Mutating a nanobody against a Rhodococcus DUF3263 protein

The target is a DUF3263 domain-containing protein from an unclassified Rhodococcus.

Target sequence: MRTTPHSRETFDLVNFAAKWHPYGGASAEEIMVTFGLTPELYELRLGHALDFYRSEQLHLSQELHRNMRSFCWKRVERRERGCTRTATP

Starting nanobody, numbered sequentially rather than by an antibody scheme: QVQLQESGGGLVQPGGSLRLSCAASGSISSLDSVGWYRQAPGKQREPVAISGSGGTTEYAEPVKGRFTISRDNAQNKVYLQMNSLKPEDTAVYYCWLIPSSKSSESWGQGTQVTVSS

Structure prediction before any mutation:
């Protein structure tokens, strides 16, 4: 199967996230050392990757995929609510 | 404070074409990732196309070969060229983007695309 550059980066992010998922997710330090990303950008890229591909394509069980997706987007939502300058919902 | 405004939706016959545009305003110096999602009536929002930070692109299987994502970094615009449209492409289309300098993403309000005889 041919892998595009975007797909390769995506699979690396997902594999890394799966590795750390049992421990409550990877730390900011581990994310930075591995990918050179802030936790915020990492979670946004990861969330879109988990939305974009099926469990079979990511080599994840359907349960793990669903749990990782939910965990990722909940952290993104919580962070965005906490970061607004002038208003909260 | 990045704000997105979509345009270019409308009613088109099967086999037709539309070009969606997404204009970003606010303080943006560069873009990390941009993409399009769509949501058909009674269905969950689904991804359509993504353009990554390195300029690579990926498309959902139902639209491969028919849709093309592109961006104009000078004007902070994102486009979705939609060719060979089918009734199943009927949905509200949303753009999203992540500025390189931000820790959050922005979403547009959506533009309706209707493909019907």
């Amino acid at each position: 199967m041919r892998t595009t550059p975007h797909s390769r980066e995506t699979f690396d992010l997902v594999n890394f996230a799966a590795k750390w998922h049992p421990y409550g997710g990877a730390s900011a330090e581990e994310i930075m050392v591995t990918f050179g990303l802030t936790p915020e950008l990492y979670e946004l890229r990861l969330g879109h990757a988990l939305d974009f591909y099926r469990s079979e394509q990511l080599h994840l069980s359907q349960e793990l995929h669903r749990n990782m997706r939910s965990f990722c987007w909940k952290r993104v939502e919580r962070r965005e609510r906490g970061c607004t300058r002038t208003a909260t919902p | 404070q990045v704000q997105l405004q979509e345009s270019g939706g409308g009613l088109v016959q099967p086999g037709g074409s539309l070009r969606l545009s997404c204009a970003a305003s606010g303080s943006i110096s560069s873009l990390d990732s941009v993409g399009w999602y769509r949501q058909a009536p009674g269905k969950q929002r689904e991804p359509v196309a993504i353009s990554g930070s390195g300029g690579t692109t990926e498309y959902a299987e139902p639209v491969k070969g028919r849709f093309t994502i592109s961006r104009d970094n000078a004007q902070n615009k994102v486009y979705l060229q939609m060719n060979s449209l089918k009734p199943e492409d009927t949905a509200v289309y949303y753009c999203w983007l992540i500025p390189s300098s931000k820790s959050s993403e922005s979403w547009g309000q959506g533009t309706q695309v209707t493909v019907s005889s």

Nothing here rests on a binding measurement; every structure and outcome is a prediction.

Round 1 tries G52→N/E105→S, in CDR2 and CDR3, and comes out far behind the starting design in the prediction. The binder's G52 only grazes target H6, whereas its E105 lies against target L44 and W73 and hydrogen bonds to H48. Serine is probably too short to do the same, but the variant cannot be placed reliably on the target, and either mutation could be responsible.

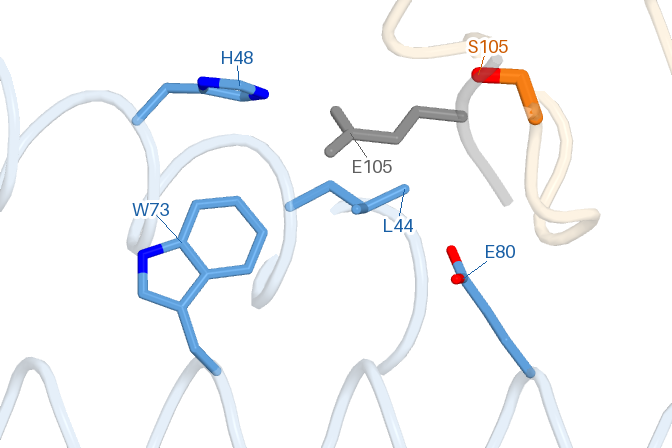
E105→S laid onto the earlier pose near target L44, H48 and W73, with the old side chain gray, the new one orange and target residues blue. These views use one predicted model apiece and draw its polar contacts as dashes; a bond that most other predictions lack is treated as absent in the text.

Round 2 changes CDR2 with G54→S/E58→L/Y59→R, and the prediction puts it far behind the start. Of the original residues, E58 does the most, hydrogen bonding to target T4 and resting on H6 and F52. The binder's Y59 just brushes target F52, and its G54 has no lasting contact. Leucine gives up the hydrogen bond, and with no dependable binding mode it is unclear whether it gains anything here.

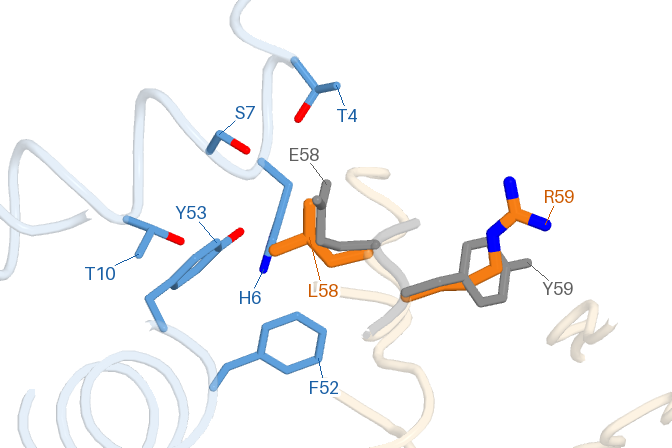
E58→L/Y59→R overlaid on the earlier pose, with target T4, H6, F52 and Y53.

In round 3, D32→P/I50→E/S103→Q alters each CDR and lands far behind. The binder's D32 forms a salt bridge with target R45 and touches L41, while its I50 sits on target F52 and its S103 on target E40. Proline cannot keep the salt bridge, and glutamate puts a charge against an aromatic ring. Either could explain why no convincing complex emerges.

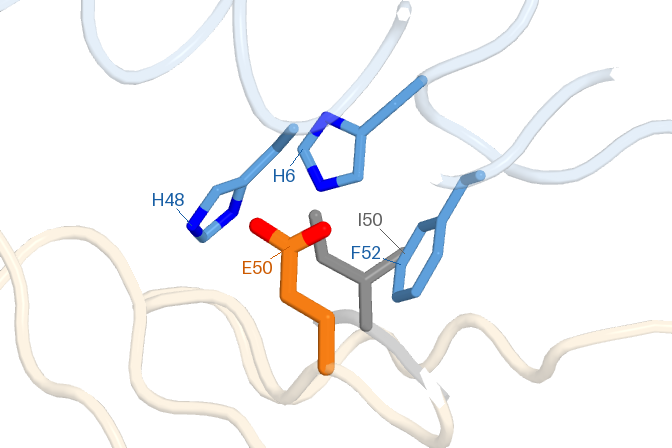
I50→E beside target H6, H48 and F52.

Round 4 tests G54→S/E58→L, which also finishes far behind the start. Again the nanobody finds no settled position, so Y59→R was not needed for the loss in round 2. Since the binder's G54 makes no steady contact, the likelier cause is that leucine at 58 does not make up for the lost bond to target T4 in this background.

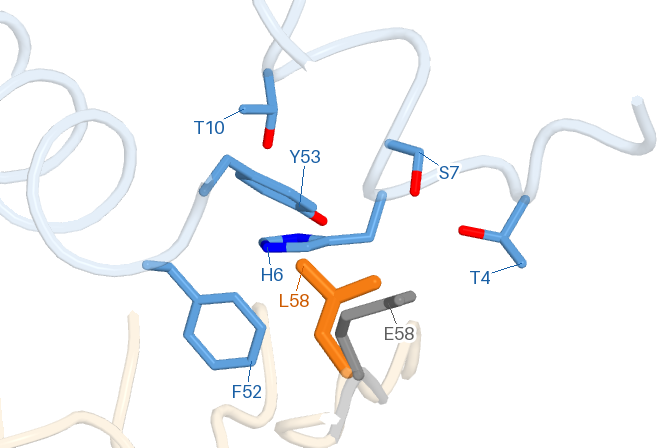
E58→L on the earlier pose, among target T4, H6, S7, F52 and Y53.

With E58→F/E105→A, round 5 falls far behind. Phenylalanine might in principle suit target H6 and F52, but the pair removes the side chains that hydrogen bond to target T4 and H48, and alanine has little reach toward L44 and W73. The modelled complex is too uncertain to separate these effects.

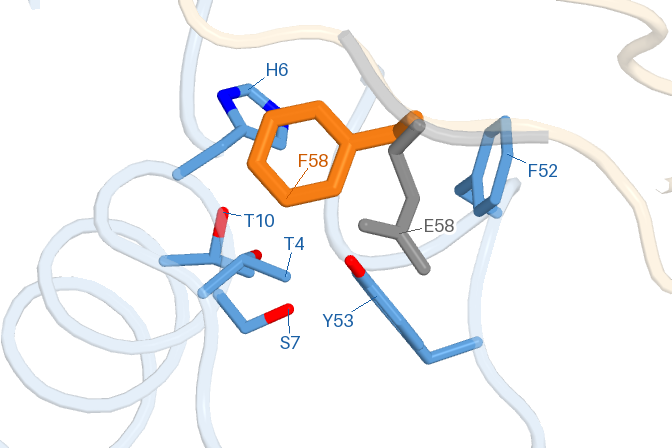
E58→F superimposed on the earlier pose near target T4, H6 and F52.

Round 6 brings I50→P/T56→K/Y59→K to CDR2 and trails the start by a wide margin. The binder's I50 and T56 had rested on target F52 and H6, respectively, and the new residues cannot be placed with confidence. Proline is a reasonable suspect, because it removes a backbone hydrogen bond donor and can distort a strand, though the lysines may contribute.

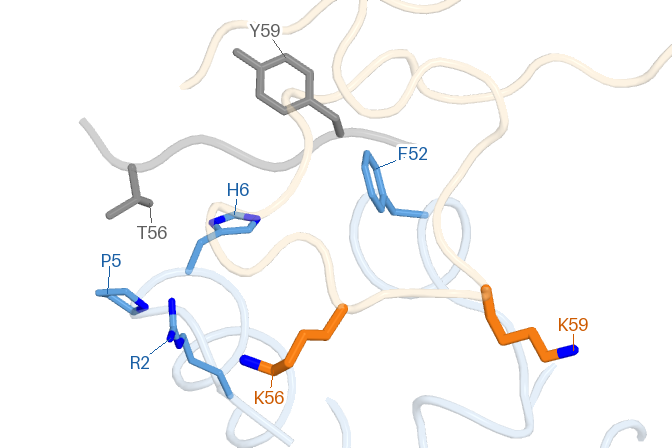
T56→K/Y59→K laid onto the earlier pose, with target R2, P5, H6 and F52.

S33→K/E58→Y/I98→L, in round 7, comes out far behind. In CDR1, S33 skims target R45, so a lysine there may be repelled. In CDR3, I98 fits against target L41 and L44, where leucine's different branching could matter. Tyrosine also adds bulk at binder position 58, and there is no trustworthy structure to decide among them.

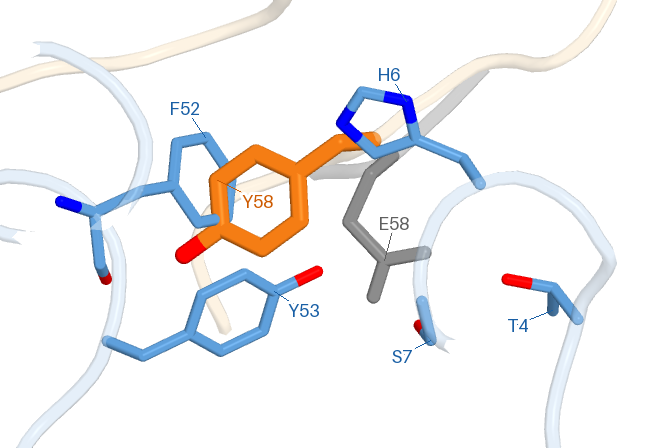
E58→Y on the earlier pose beside target T4, H6, F52 and Y53.

Round 8 combines E58→W/Y59→I/S103→V, and the predicted result is far behind the start. Tryptophan is much larger than the glutamate that sat by target T4, H6 and F52, and valine replaces a small polar residue next to the target's acidic E40. Both could be awkward fits, but no clear binding geometry is available to check.

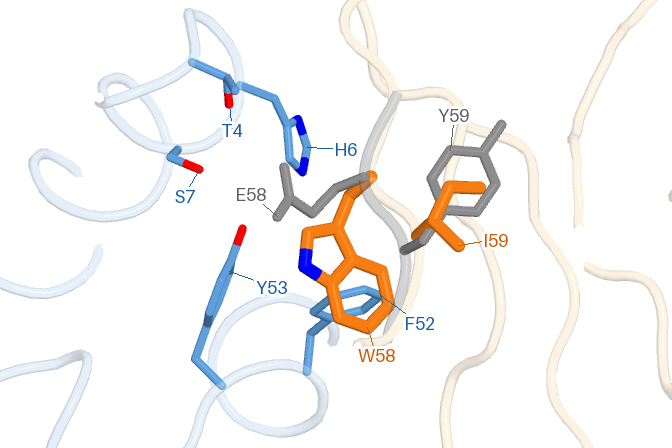
E58→W/Y59→I overlaid on the earlier pose near target H6, F52 and Y53.

For round 9 the mutations are S33→A/E58→D/E105→L, and the design ends up far behind. Aspartate keeps the charge at binder position 58 but may fall short of target T4. Leucine at 105 could cover target L44, yet its side chain cannot hydrogen bond to H48. These are inferences from the old contacts, as the new placement is unreliable.

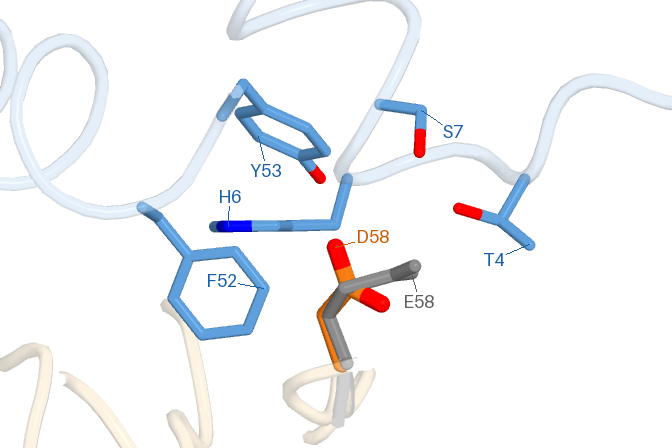
E58→D laid onto the earlier pose, with target T4, H6, S7 and F52.

Round 10, I50→L/T56→I/S104→D, is likewise far behind in the prediction. The CDR2 mutations reshape the side chains lying on target F52 and H6. In CDR3, S104 lightly touches target L44 and E80, so aspartate may bring like charges together. No well-defined complex results, and the cause stays open.

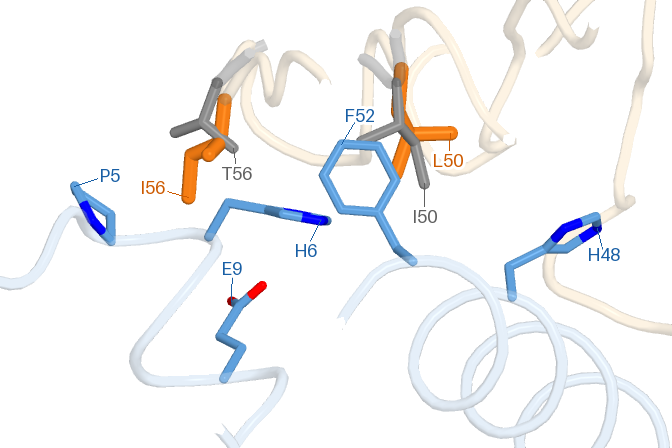
I50→L/T56→I on the earlier pose near target H6, E9, H48 and F52.

Round 11 applies G54→S/Y59→R/E105→Q and comes out ahead, so all three mutations carry forward in the current lead. The contacts hardly explain why. The binder's S54 has no stable partner, R59 grazes target F52 as tyrosine did, and Q105 still lies on target L44 and W73 and bonds to H48. Glutamine keeps glutamate's length and hydrogen bonding without its charge, which may be welcome near target E80, but it is not tested alone.

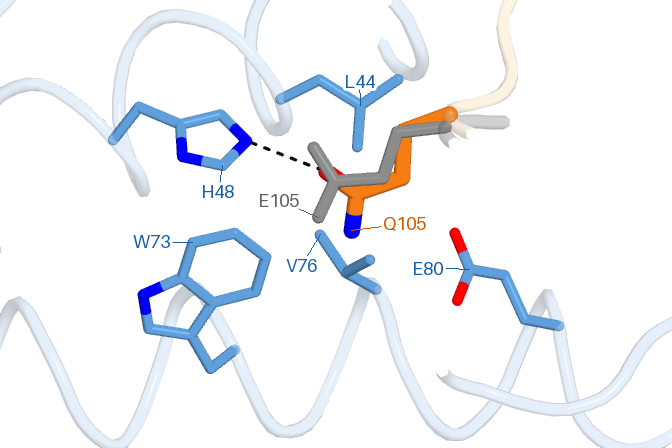
E105→Q among target L44, H48, W73, V76 and E80.

Round 12 adds T56→Q/E58→L/S103→Y and drops far behind the current lead. In that lead, E58 hydrogen bonds to target S7 and leans on F52 and Y53, while T56 only brushes target H6. The binder's S103 bonds to target T38 beside E40. Leucine cannot make the first bond, and tyrosine is probably too long for the second, although the variant has no credible docked position to confirm this.

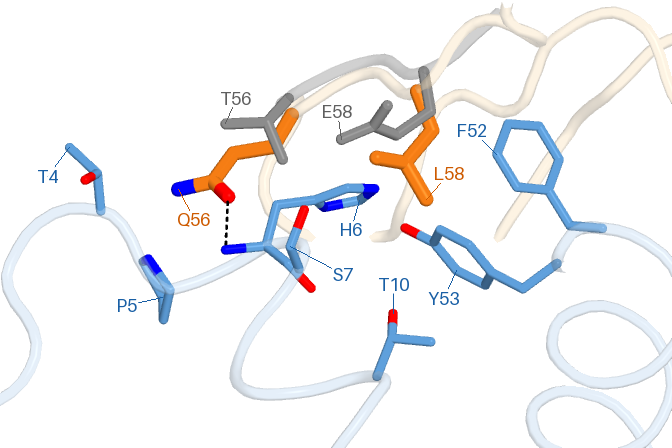
T56→Q/E58→L with target H6, S7, F52 and Y53.

The prediction for round 13, I50→P/G52→R/T56→S, is far behind the current lead. Proline again replaces the isoleucine on target F52, and again the complex is poorly defined. That fits a need for an intact strand at binder position 50, but a long, charged arginine next to target H6 could also be disruptive.

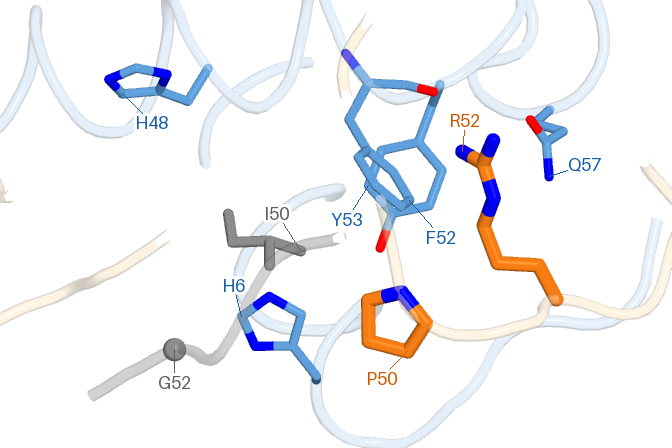
I50→P/G52→R superimposed on the earlier pose, with target H6, H48, F52 and Y53.

In round 14, I50→V/G52→S/S103→G comes out far behind. Valine still meets target F52, and serine at 52 touches target H6 as faintly as glycine did. Glycine at 103 loses the bond to target T38 and most of the contact with E40. The nanobody shifts, bringing its I98 onto target H48 and breaking the salt bridge from its D32 to target R45. Losing these polar links plausibly outweighs the new packing.

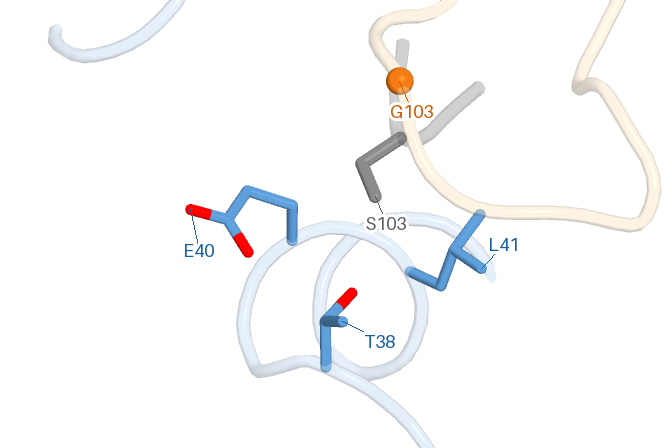
S103→G next to target T38, E40 and L41.

Round 15 tries L31→I/G52→L/E58→L and comes out far ahead, becoming the current lead. Where glycine barely reached target H6, the binder's L52 fits against H6, E9 and T10. Its L58 gives up the bond to target S7 but covers H6 as well as F52 and Y53. Nearby, binder S53 and S54 gain backbone hydrogen bonds to target E9, and the S54 side chain bonds to it too. Position 31, in CDR1, has no steady contact before or after.

E58→L was part of large losses in rounds 2, 4 and 12, so its company matters. A likely reading is that the two leucines together form a nonpolar surface around target H6 and settle CDR2 against E9, though none of the mutations is isolated.

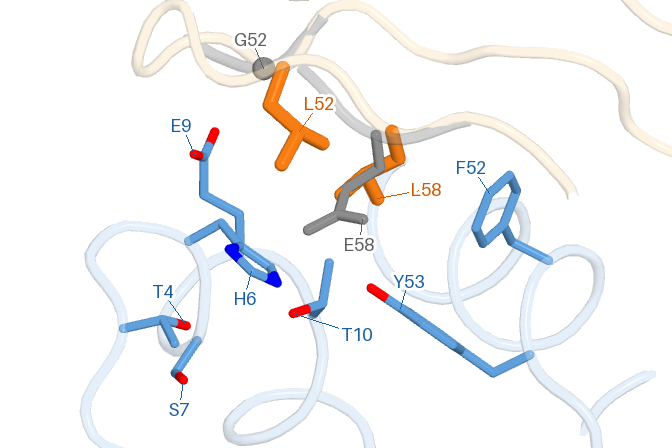
G52→L/E58→L among target H6, E9, T10, F52 and Y53.

Round 16 introduces R59→K/I98→P/S103→T and falls far behind the new lead. Lysine skims target F52 just as arginine did, and proline keeps contact with L44, but threonine leaves target T38 and E40 and merely brushes E80. The binder moves, and although its I50 picks up target H48, its Y37 loses packing with target D51, its L52 leaves T10, and its S53 loses the backbone bond to E9. The CDR3 changes may thus be disturbing distant contacts.

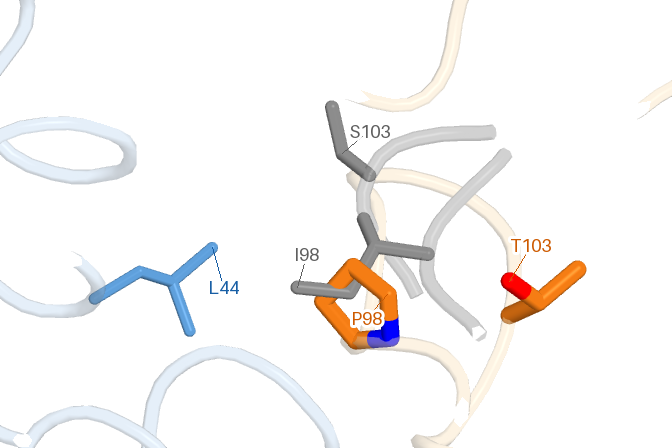
I98→P/S103→T with target L44, the old binder laid onto the new pose.

With S54→L/P99→N, round 17 moves ahead in the prediction, and both mutations join the current lead. Leucine loses serine's hydrogen bonds to target E9 and only just touches it, while CDR3 position 99 has no lasting contact as either residue. The contacts do not account for the gain, but they suggest the bonds from binder position 54 are dispensable.

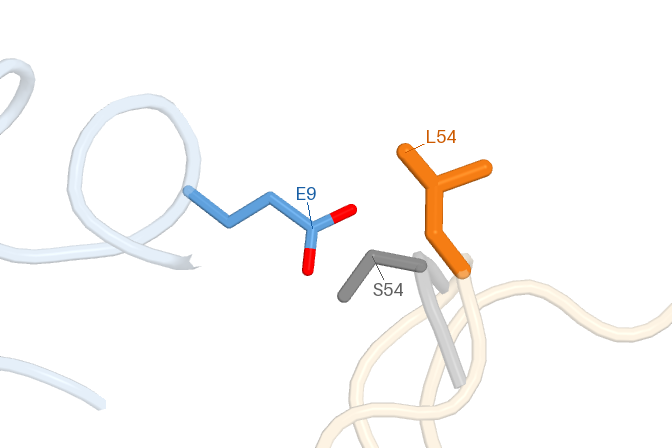
S54→L beside target E9.

Round 18 tests S53→Y/L58→R/Q105→L, which comes out far behind the current lead. The binder's small S53 had hydrogen bonded to target E9 and R45, where tyrosine may not fit. Arginine puts a charge where leucine covered target H6, F52 and Y53, and leucine at 105 cannot keep glutamine's bonds to target H48 and E80. Without a reliable model of this complex, the loss cannot be pinned on any one.

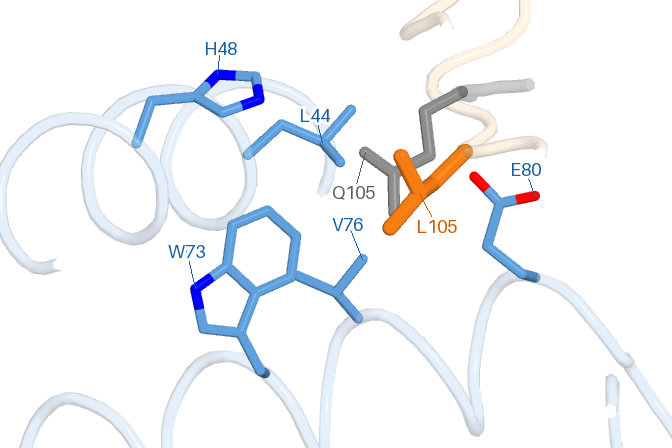
Q105→L near target L44, H48, W73 and E80.

The best design overall is the one from round 17, which carries L31→I/G52→L/G54→L/E58→L/Y59→R/P99→N/E105→Q. It is far ahead of the start in the prediction, and its interface is modelled with confidence.

Final sequence: QVQLQESGGGLVQPGGSLRLSCAASGSISSIDSVGWYRQAPGKQREPVAISLSLGTTLRAEPVKGRFTISRDNAQNKVYLQMNSLKPEDTAVYYCWLINSSKSSQSWGQGTQVTVSS

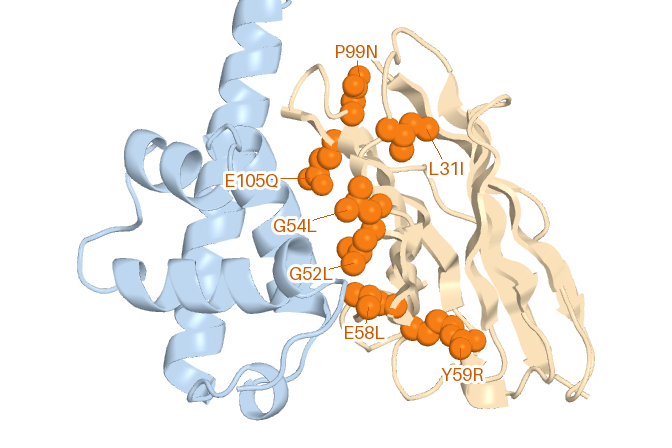
The whole final complex, with the target pale blue, the binder pale orange and side chains that differ from the start as orange spheres.

Against this target, the predictions favor aliphatic side chains in CDR2: I50 on target F52, and leucines together at 52 and 58 covering target H6, E9, T10, F52 and Y53. Around them they favor polar residues of the appropriate reach, with D32 paired to target R45, a small S53 bonding to E9 and R45, a small S103 bonding to T38, and a neutral Q105 bonding to H48 and E80. The binder's I98 supplies nonpolar contact with target L44. Its Y37, P47, W96 and W107 lie against the target's H48, D51 and F52 patch, though they were never varied.

The predictions argue against proline or a charge at binder position 50, replacing S103, putting a short or nonpolar residue at 105, and changing E58 while 52 is still glycine. All of these were tested alongside other mutations, so they are best read as warnings about combinations.